Nanobody recognition of an Sm domain-containing protein from Nematocida ausubeli

The surface covered by the binder combined a helix near the target's amino terminus with adjoining strands and loops, presenting hydrophobic side chains, polar groups and exposed backbone. The target was an Sm domain-containing protein from Nematocida ausubeli, and the binder a nanobody of 120 residues. Every structure and binding outcome described here was computed rather than measured.

Target sequence: MNGYETLLHFLNKKITILVKCNGEMERVSGKLQGFDEHMNVLLCSKSSTVLYLTKHIIEYILPRENHS

Starting nanobody sequence: EVQLVESGGGLVQPGGSLRLSCTTSTSMSLVPKAGWYRQAPGKQRELVASIISSGRTDYADSMKGRFTISRDNARNTVFLEMNNLTTEDTAVYYCNAFVRQPTGMSILYWGQGTQVTVSS

Modelled complex:
């Protein structure tokens, strides 16, 4: 299953991504409000909506109910 | 700017049926996924049904085959057929649509909602 089809399942749900900023790795969580075919993602938190580019994302951490 | 307009809500008796419509201001060829959600007083907004561009649908378990989502691309409309309604189906119903922008990014939009009231 490709990444785009996977993100469709999590639209409007909270997801976590691992991003690399200035040599440091950081976990970012937010409600998935947009994305494209390159898996750039638009995440909404309480204070802001932020676009994250795939080139800065190390990992997409998506909830998995059937593999717990 | 994309706009979604819900219609078809109203007052209905238990056991009755309604068909909700959600008309988009953009072509449905640009909508990879659309859905219906509802929010009853004092409750959180919950998924009712969703449909992707290939026609695959997904339903919340509580709808138990009573509800049917469909899309009519020629009319830029997403429908929700609701049958065998009960008072527990009373809620504001919202449509949403995941819409591809000229930039290639798709963004989620919401309608303003339509009230459905099921009572004797």
């Amino acid at each position: 299953m490709n990444g785009y089809e996977t993100l469709l399942h999590f639209l409007n749900k909270k997801i976590t991504i691992l991003v690399k900023c200035n040599g440091e790795m950081e976990r970012v969580s937010g409600k998935l409000q947009g994305f494209d075919e390159h898996m750039n993602v638009l995440l909404c938190s309480k204070s802001s909506t932020v676009l994250y580019l795939t080139k800065h994302i190390i990992e997409y951490i998506l909830p998995r109910e059937n593999h717990s | 700017e994309v706009q979604l307009v819900e219609s078809g809500g109203g007052l209905v008796q238990p056991g009755g049926s309604l068909r909700l419509s959600c008309t988009t201001s953009t072509s449905m060829s640009l909508v990879p996924k659309a859905g219906w959600y509802r929010q009853a007083p004092g409750k959180q907004r919950e998924l009712v049904a969703s449909i992707i561009s290939s026609g695959r649908t997904d339903y919340a378990d509580s709808m138990k085959g009573r509800f049917t989502i469909s899309r009519d691309n020629a009319r830029n409309t997403v429908f929700l057929e609701m049958n065998n309604l009960t008072t527990e189906d009373t809620a504001v119903y919202y449509c949403n649509a995941f819409v591809r922008q000229p930039t290639g990014m798709s963004i989620l939009y919401w309608g303003q909602g339509t009230q459905v009231t099921v009572s004797s």

Residues are numbered sequentially along each chain, not by an antibody convention. Each round made substitutions in the best nanobody so far, called the reference, which was initially the starting design.

Round 1. The predicted grip of the Met105→Gln variant on the target loosened greatly. In the binder's third complementarity-determining region (CDR3), Met105 had rested against target residues Phe35, Asp36, Asn40 and Leu51. With glutamine, no reliable pose emerged. A polar amide was probably a poor replacement for a thioether on this partly hydrophobic patch.

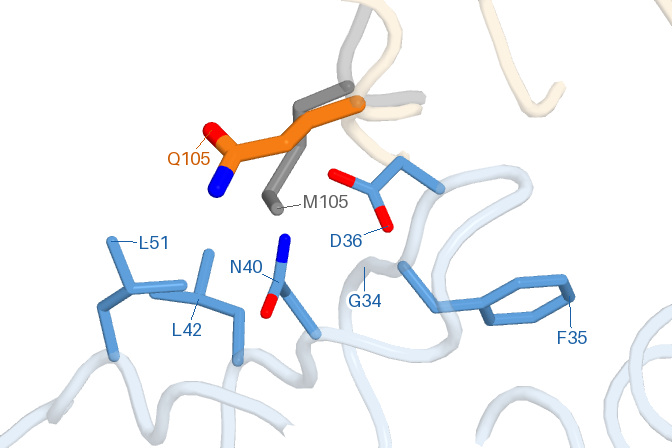
Met105→Gln laid onto the earlier pose near target Phe35, Asp36, Asn40 and Leu51, with the old side chain gray, the new one orange and target residues blue. Here and below, any dashes link polar atoms that lie close in one sampled model; only those that persist from model to model count as bonds in the text.

Round 2. Relative to the reference, Gly104→Asp sharply weakened the predicted association. This CDR3 glycine had only grazed the target's Asp36, and the variant could not be placed with confidence. A new carboxylate close to target Asp36 and Glu37 may have been repelled.

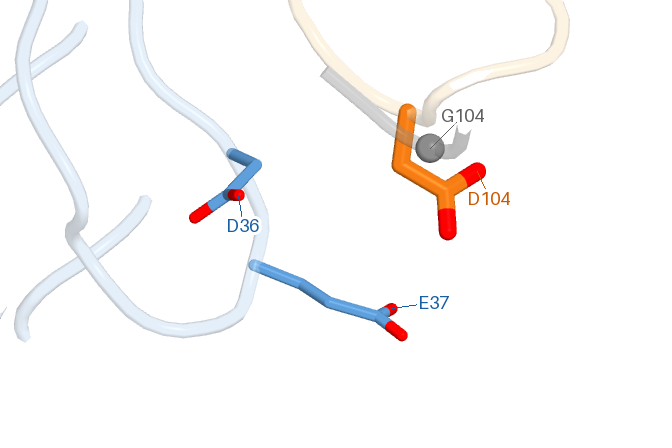
Gly104→Asp beside target Asp36 and Glu37.

Round 3. Engineered into the reference, Arg56→Asn roughly preserved predicted binding. The CDR2 arginine had formed a hydrogen bond with His9 on the target's helix, whereas the shorter asparagine made no lasting contact. That bond apparently contributed little. With no gain from the change, Arg56 stayed.

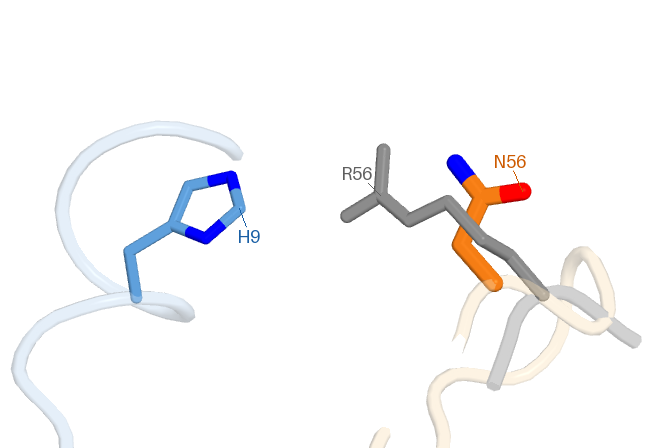
Arg56→Asn with target His9.

Round 4. Our model estimated that Ser106→Gln greatly diminished binding. Ser106, in CDR3, had shared a main-chain hydrogen bond with the target's Phe35. Glutamine could in principle make the same bond, so the known contacts did not explain why the pose became uncertain.

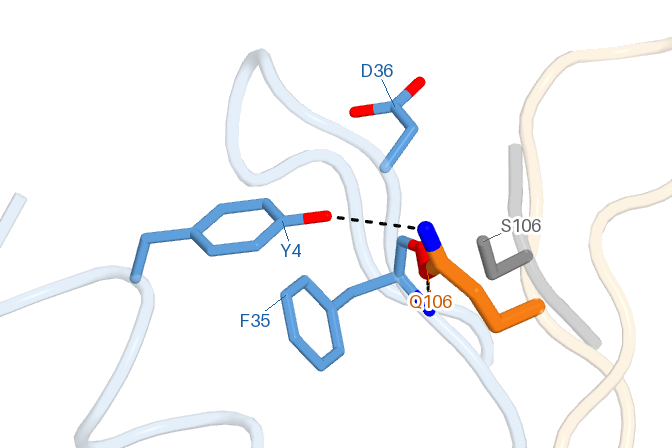
Ser106→Gln near target Tyr4, Phe35 and Asp36.

Round 5. In short, the prediction for Gly104→Phe was much worse. The glycine's marginal contact with target Asp36 gave way to an unresolved pose. An aromatic ring may have been ill suited to these acidic surroundings, although so slight an original contact offered little evidence.

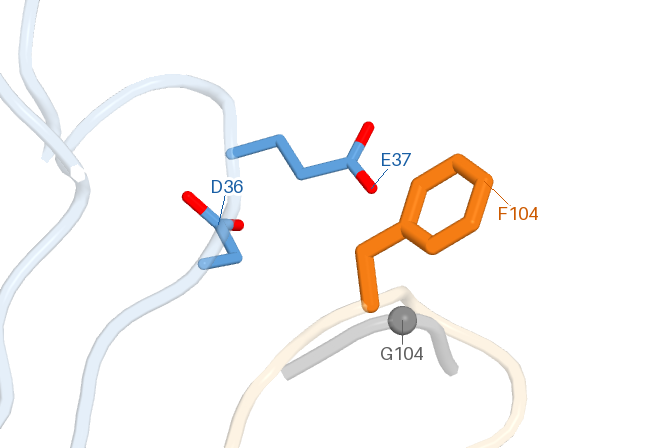
Gly104→Phe laid onto the earlier pose, with target Asp36 and Glu37.

Round 6. The modelled grip of the Ser54→Gly variant tightened. Neither residue at this CDR2 position touched the target consistently, so contacts did not account for the gain. Glycine may have eased a turn in the loop. The variant became the reference.

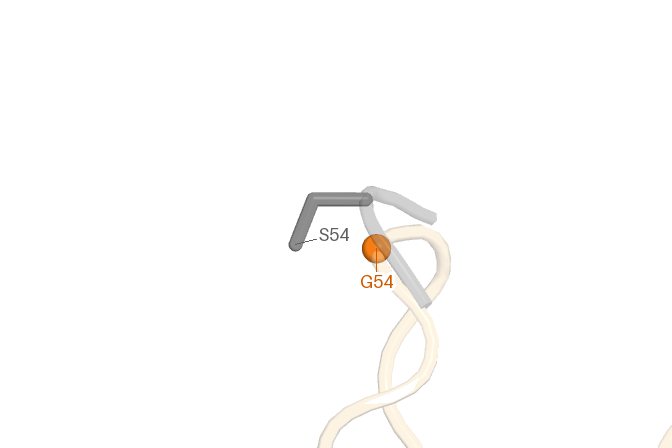
Ser54→Gly, with no target residue near enough to be drawn.

Round 7. Compared with the new reference, Ser106→Ala severely weakened the computed association. The pairing with the backbone of target Phe35 could no longer be assigned, because the pose was unreliable. Alanine removed only a hydroxyl, which perhaps had helped to shape CDR3 without itself bonding to the target.

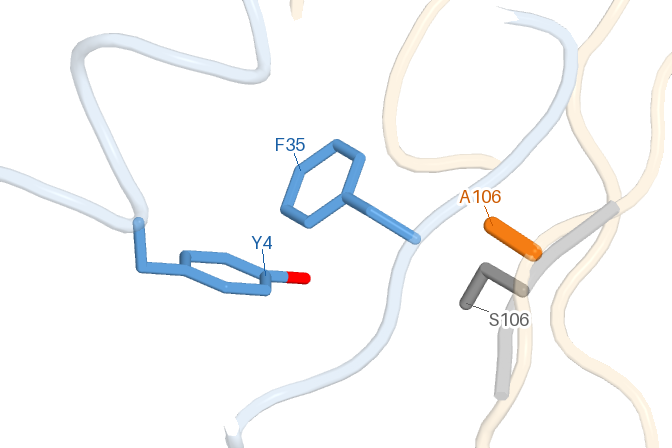
Ser106→Ala near target Tyr4 and Phe35.

Round 8. Introduced into the reference, Met105→Leu was predicted to loosen binding greatly. No dependable arrangement replaced methionine's packing against target Phe35, Asp36, Asn40 and Leu51. Hydrophobicity alone thus seemed insufficient, and the shorter, branched leucine may have lacked the reach or shape to cover this patch.

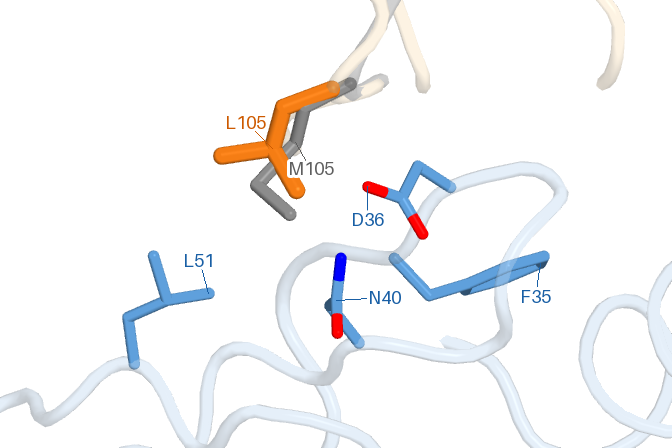
Met105→Leu with target Phe35, Asp36, Asn40 and Leu51.

Round 9. The model estimated that Phe98→Lys diminished binding by a wide margin. The CDR3 phenylalanine had lain against target Leu8, Leu11, Gly34 and Phe35, where helix and strand met. The lysine variant found no convincing pose, plausibly because it brought a charge into a nonpolar site.

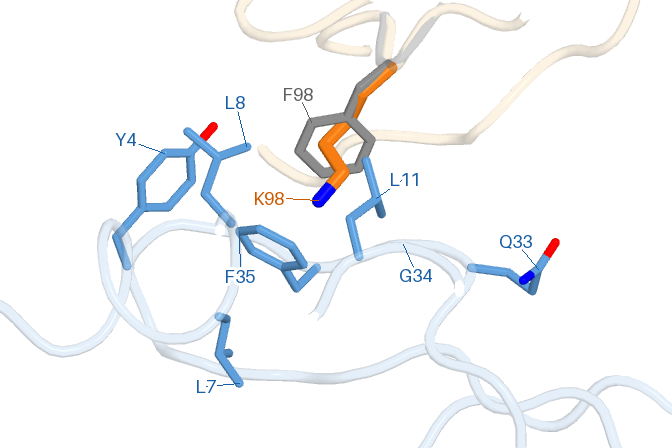
Phe98→Lys laid onto the earlier pose, among target residues including Leu8, Leu11, Gly34 and Phe35.

Round 10. In a word, the prediction for Leu108→Ser was better. The CDR3 leucine had packed against target Leu11, Asn12 and Gln33. Serine retained the packing and main-chain hydrogen bond with Gln33, gave up Leu11, and formed a hydrogen bond to Asn12. The binder's framework Tyr37 and CDR3 Asn96 also gained hydrogen bonds to Asn12, while its Phe98 lost contact with target Gly34. The smaller, polar residue probably allowed a network to assemble around the asparagine's amide. This variant became the reference.

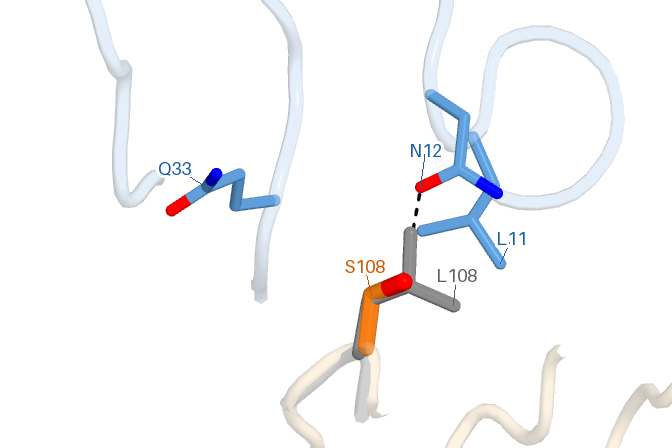
Leu108→Ser with target Leu11, Asn12 and Gln33.

Round 11. The predicted hold of the Ile107→His variant slackened greatly. Ile107, in CDR3, had only brushed target Gln33 and Gly34, yet its replacement left the pose in doubt. Those light contacts explained little, though the branched isoleucine may have favored an extended backbone between the binder's hydrogen-bonding residues 106 and 108.

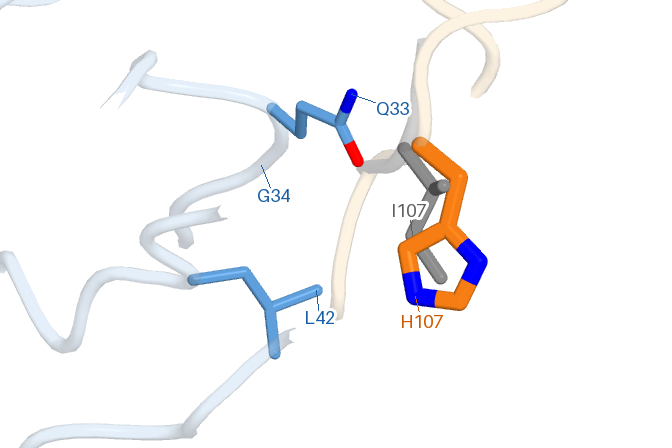
Ile107→His near target Gln33, Gly34 and Leu42.

Round 12. Relative to the reference, Pro32→Asp/Gly54→Ser/Ser108→Leu greatly weakened the predicted association and yielded no trustworthy pose. Pro32, in CDR1, had lightly touched target Tyr4, Gly54 had made no regular contact, and Ser108 had bonded to target Asn12 and Gln33. The variant reversed both earlier gains while adding an acidic residue near the target's helix, so the loss could not be assigned to one substitution.

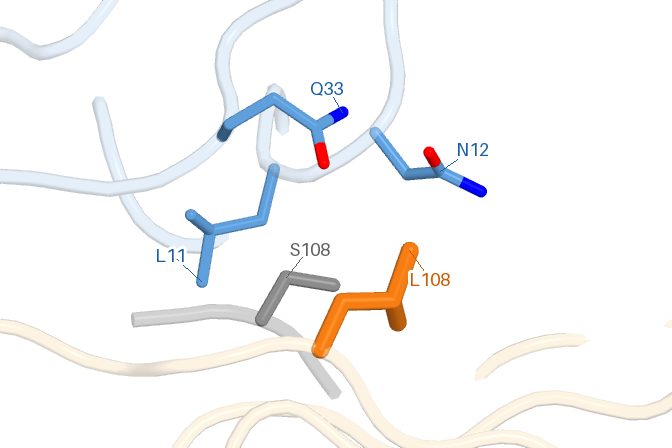
Ser108→Leu with target Leu11, Asn12 and Gln33.

Round 13. Built into the reference, Phe98→Leu/Met105→Phe/Ser106→Tyr left modelled binding about the same. Leu98 kept target Leu11 and Phe35 but lost Leu8. Phe105 retained all of methionine's partners and added Gly34 and Leu42. Tyr106 preserved the main-chain bond to Phe35 and leaned against target Tyr4. Aromatic rings could therefore be accommodated at 105 and 106, at least in this combination, where gains and losses may have cancelled. The set was not adopted.

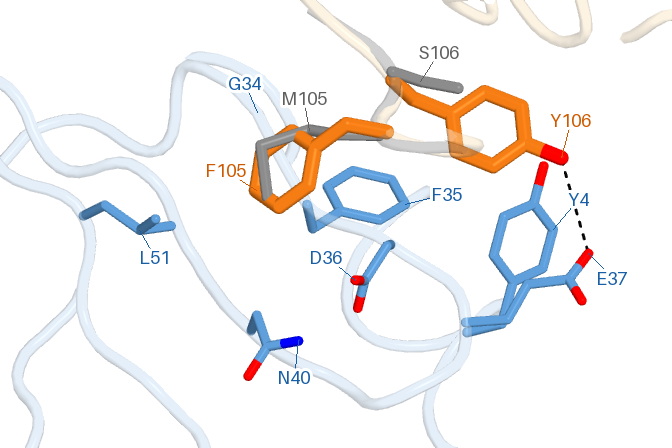
Met105→Phe/Ser106→Tyr among target residues including Tyr4, Phe35, Asp36, Asn40 and Leu51.

Round 14. Our model estimated that Gly104→Arg did not appreciably change binding. Arginine skimmed target Glu37 as well as Asp36, without forming a steady salt bridge. The position evidently could take a long side chain, perhaps when flexible and compatible with the nearby negative charge. Gly104 was retained.

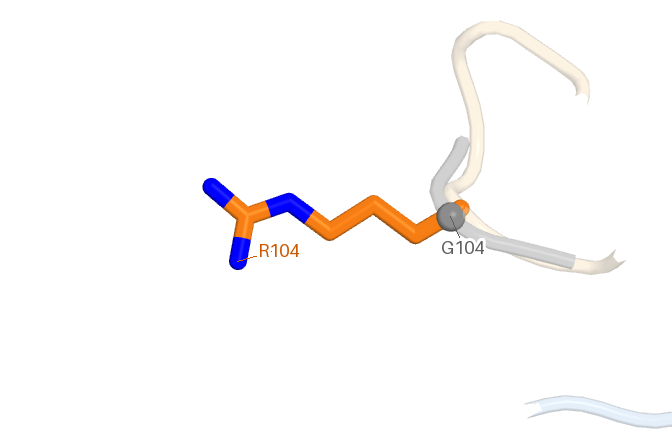
Gly104→Arg, with no target residue close enough to be shown.

Round 15. Summed up, the computed outcome of Ser106→Pro was far worse. Serine's main-chain bond to target Phe35 had been part of a defined pose, which the variant lacked. Proline has no amide hydrogen and restricts the backbone, and either property could have disrupted this pairing.

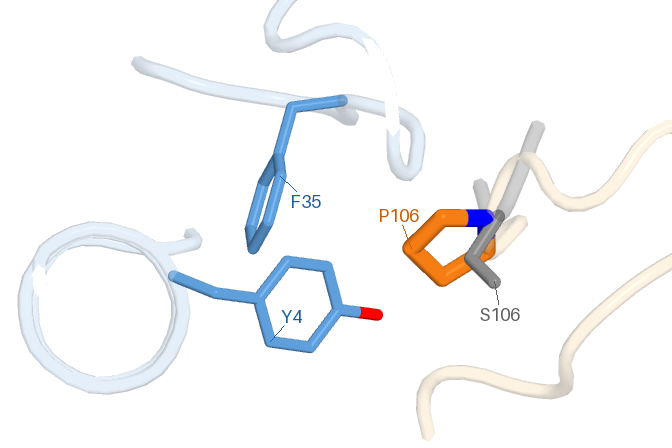
Ser106→Pro near target Tyr4 and Phe35.

Round 16. The grip of the Ser106→Thr variant was predicted to loosen greatly. Although threonine kept a hydroxyl, no secure pose preserved the bond to target Phe35. Branching next to the backbone may have interfered. Size alone was an unlikely cause, since tyrosine had been accommodated in round 13.

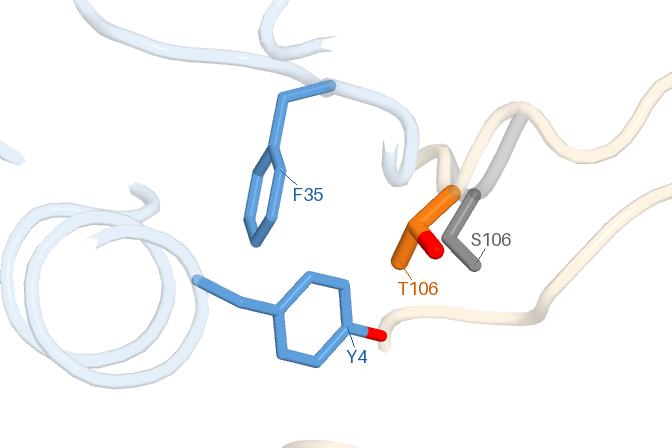
Ser106→Thr near target Tyr4 and Phe35.

Round 17. Relative to the reference, Pro32→Arg/Phe98→Leu/Pro102→Arg strengthened the predicted association. Arg32 only grazed target Tyr4, as proline had, and CDR3 position 102 made no persistent contact before or after. Leu98 held target Leu11 and Phe35 without Leu8, and the binder's Met105 lost target Leu51. These contacts did not explain the gain. Added positive charge or the release of two proline constraints may have helped, but no substitution was tested alone. All three entered the reference.

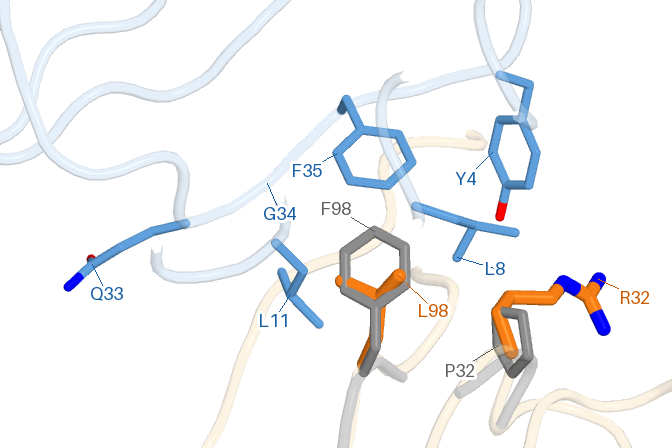
Phe98→Leu/Pro32→Arg near target residues including Tyr4, Leu8, Leu11 and Phe35.

Round 18. Engineered into the reference, Ser108→Asp greatly loosened predicted binding. Serine had bonded to target Asn12 and the Gln33 backbone, whereas the aspartate variant had no well-defined pose. A carboxylate is costly to strip of water and cannot donate a hydrogen bond, which may have upset the network around Asn12.

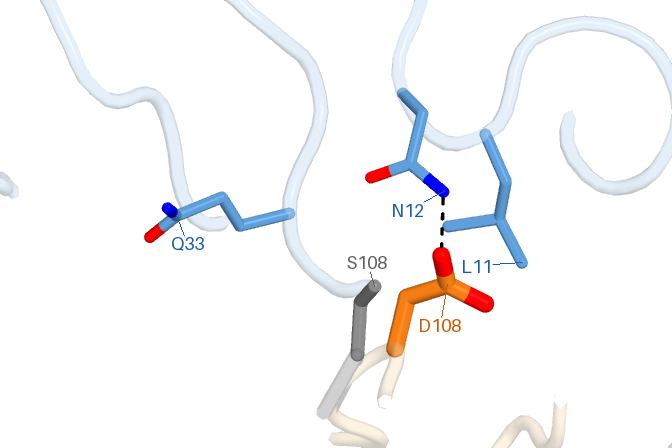
Ser108→Asp with target Leu11, Asn12 and Gln33.

The best design overall was that of round 17, carrying Pro32→Arg/Ser54→Gly/Phe98→Leu/Pro102→Arg/Leu108→Ser. It had a confidently modelled interface and was predicted to bind far better than the starting nanobody.

Final nanobody sequence: EVQLVESGGGLVQPGGSLRLSCTTSTSMSLVRKAGWYRQAPGKQRELVASIISGGRTDYADSMKGRFTISRDNARNTVFLEMNNLTTEDTAVYYCNALVRQRTGMSISYWGQGTQVTVSS

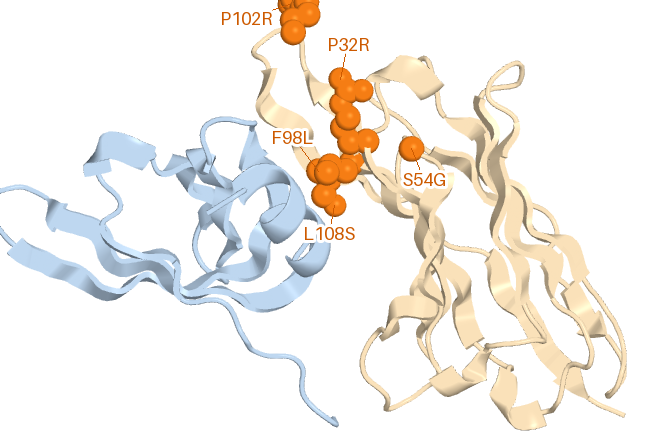
The final complex, with the target pale blue, the binder pale orange and side chains that differ from the start shown as orange spheres.

The predictions favored a binder whose CDR3 paired with the target's backbone, through residue 106 at Phe35 and residue 108 at Gln33. Nonpolar side chains flanked this pairing: leucine or phenylalanine at 98 against target Leu11 and Phe35, methionine at 105 across Gly34, Phe35, Asp36 and Asn40, and isoleucine at 107 against Leu42. Target Asn12 was best served by neutral hydrogen-bonding partners, namely the binder's Ser108, Tyr37 and Asn96, with framework Trp110 packed alongside. The binder's Lys33 bonded to the backbone of target Leu8, and glycine was preferred to serine at binder position 54.

Serine was the safest choice at binder position 106, and aromatic residues at 105 and 106 were tolerated in the one combination tried. The predictions disfavored lysine at 98, aspartate or phenylalanine at 104, glutamine or leucine at 105, histidine at 107, aspartate at 108, and glutamine, alanine, proline or threonine at 106.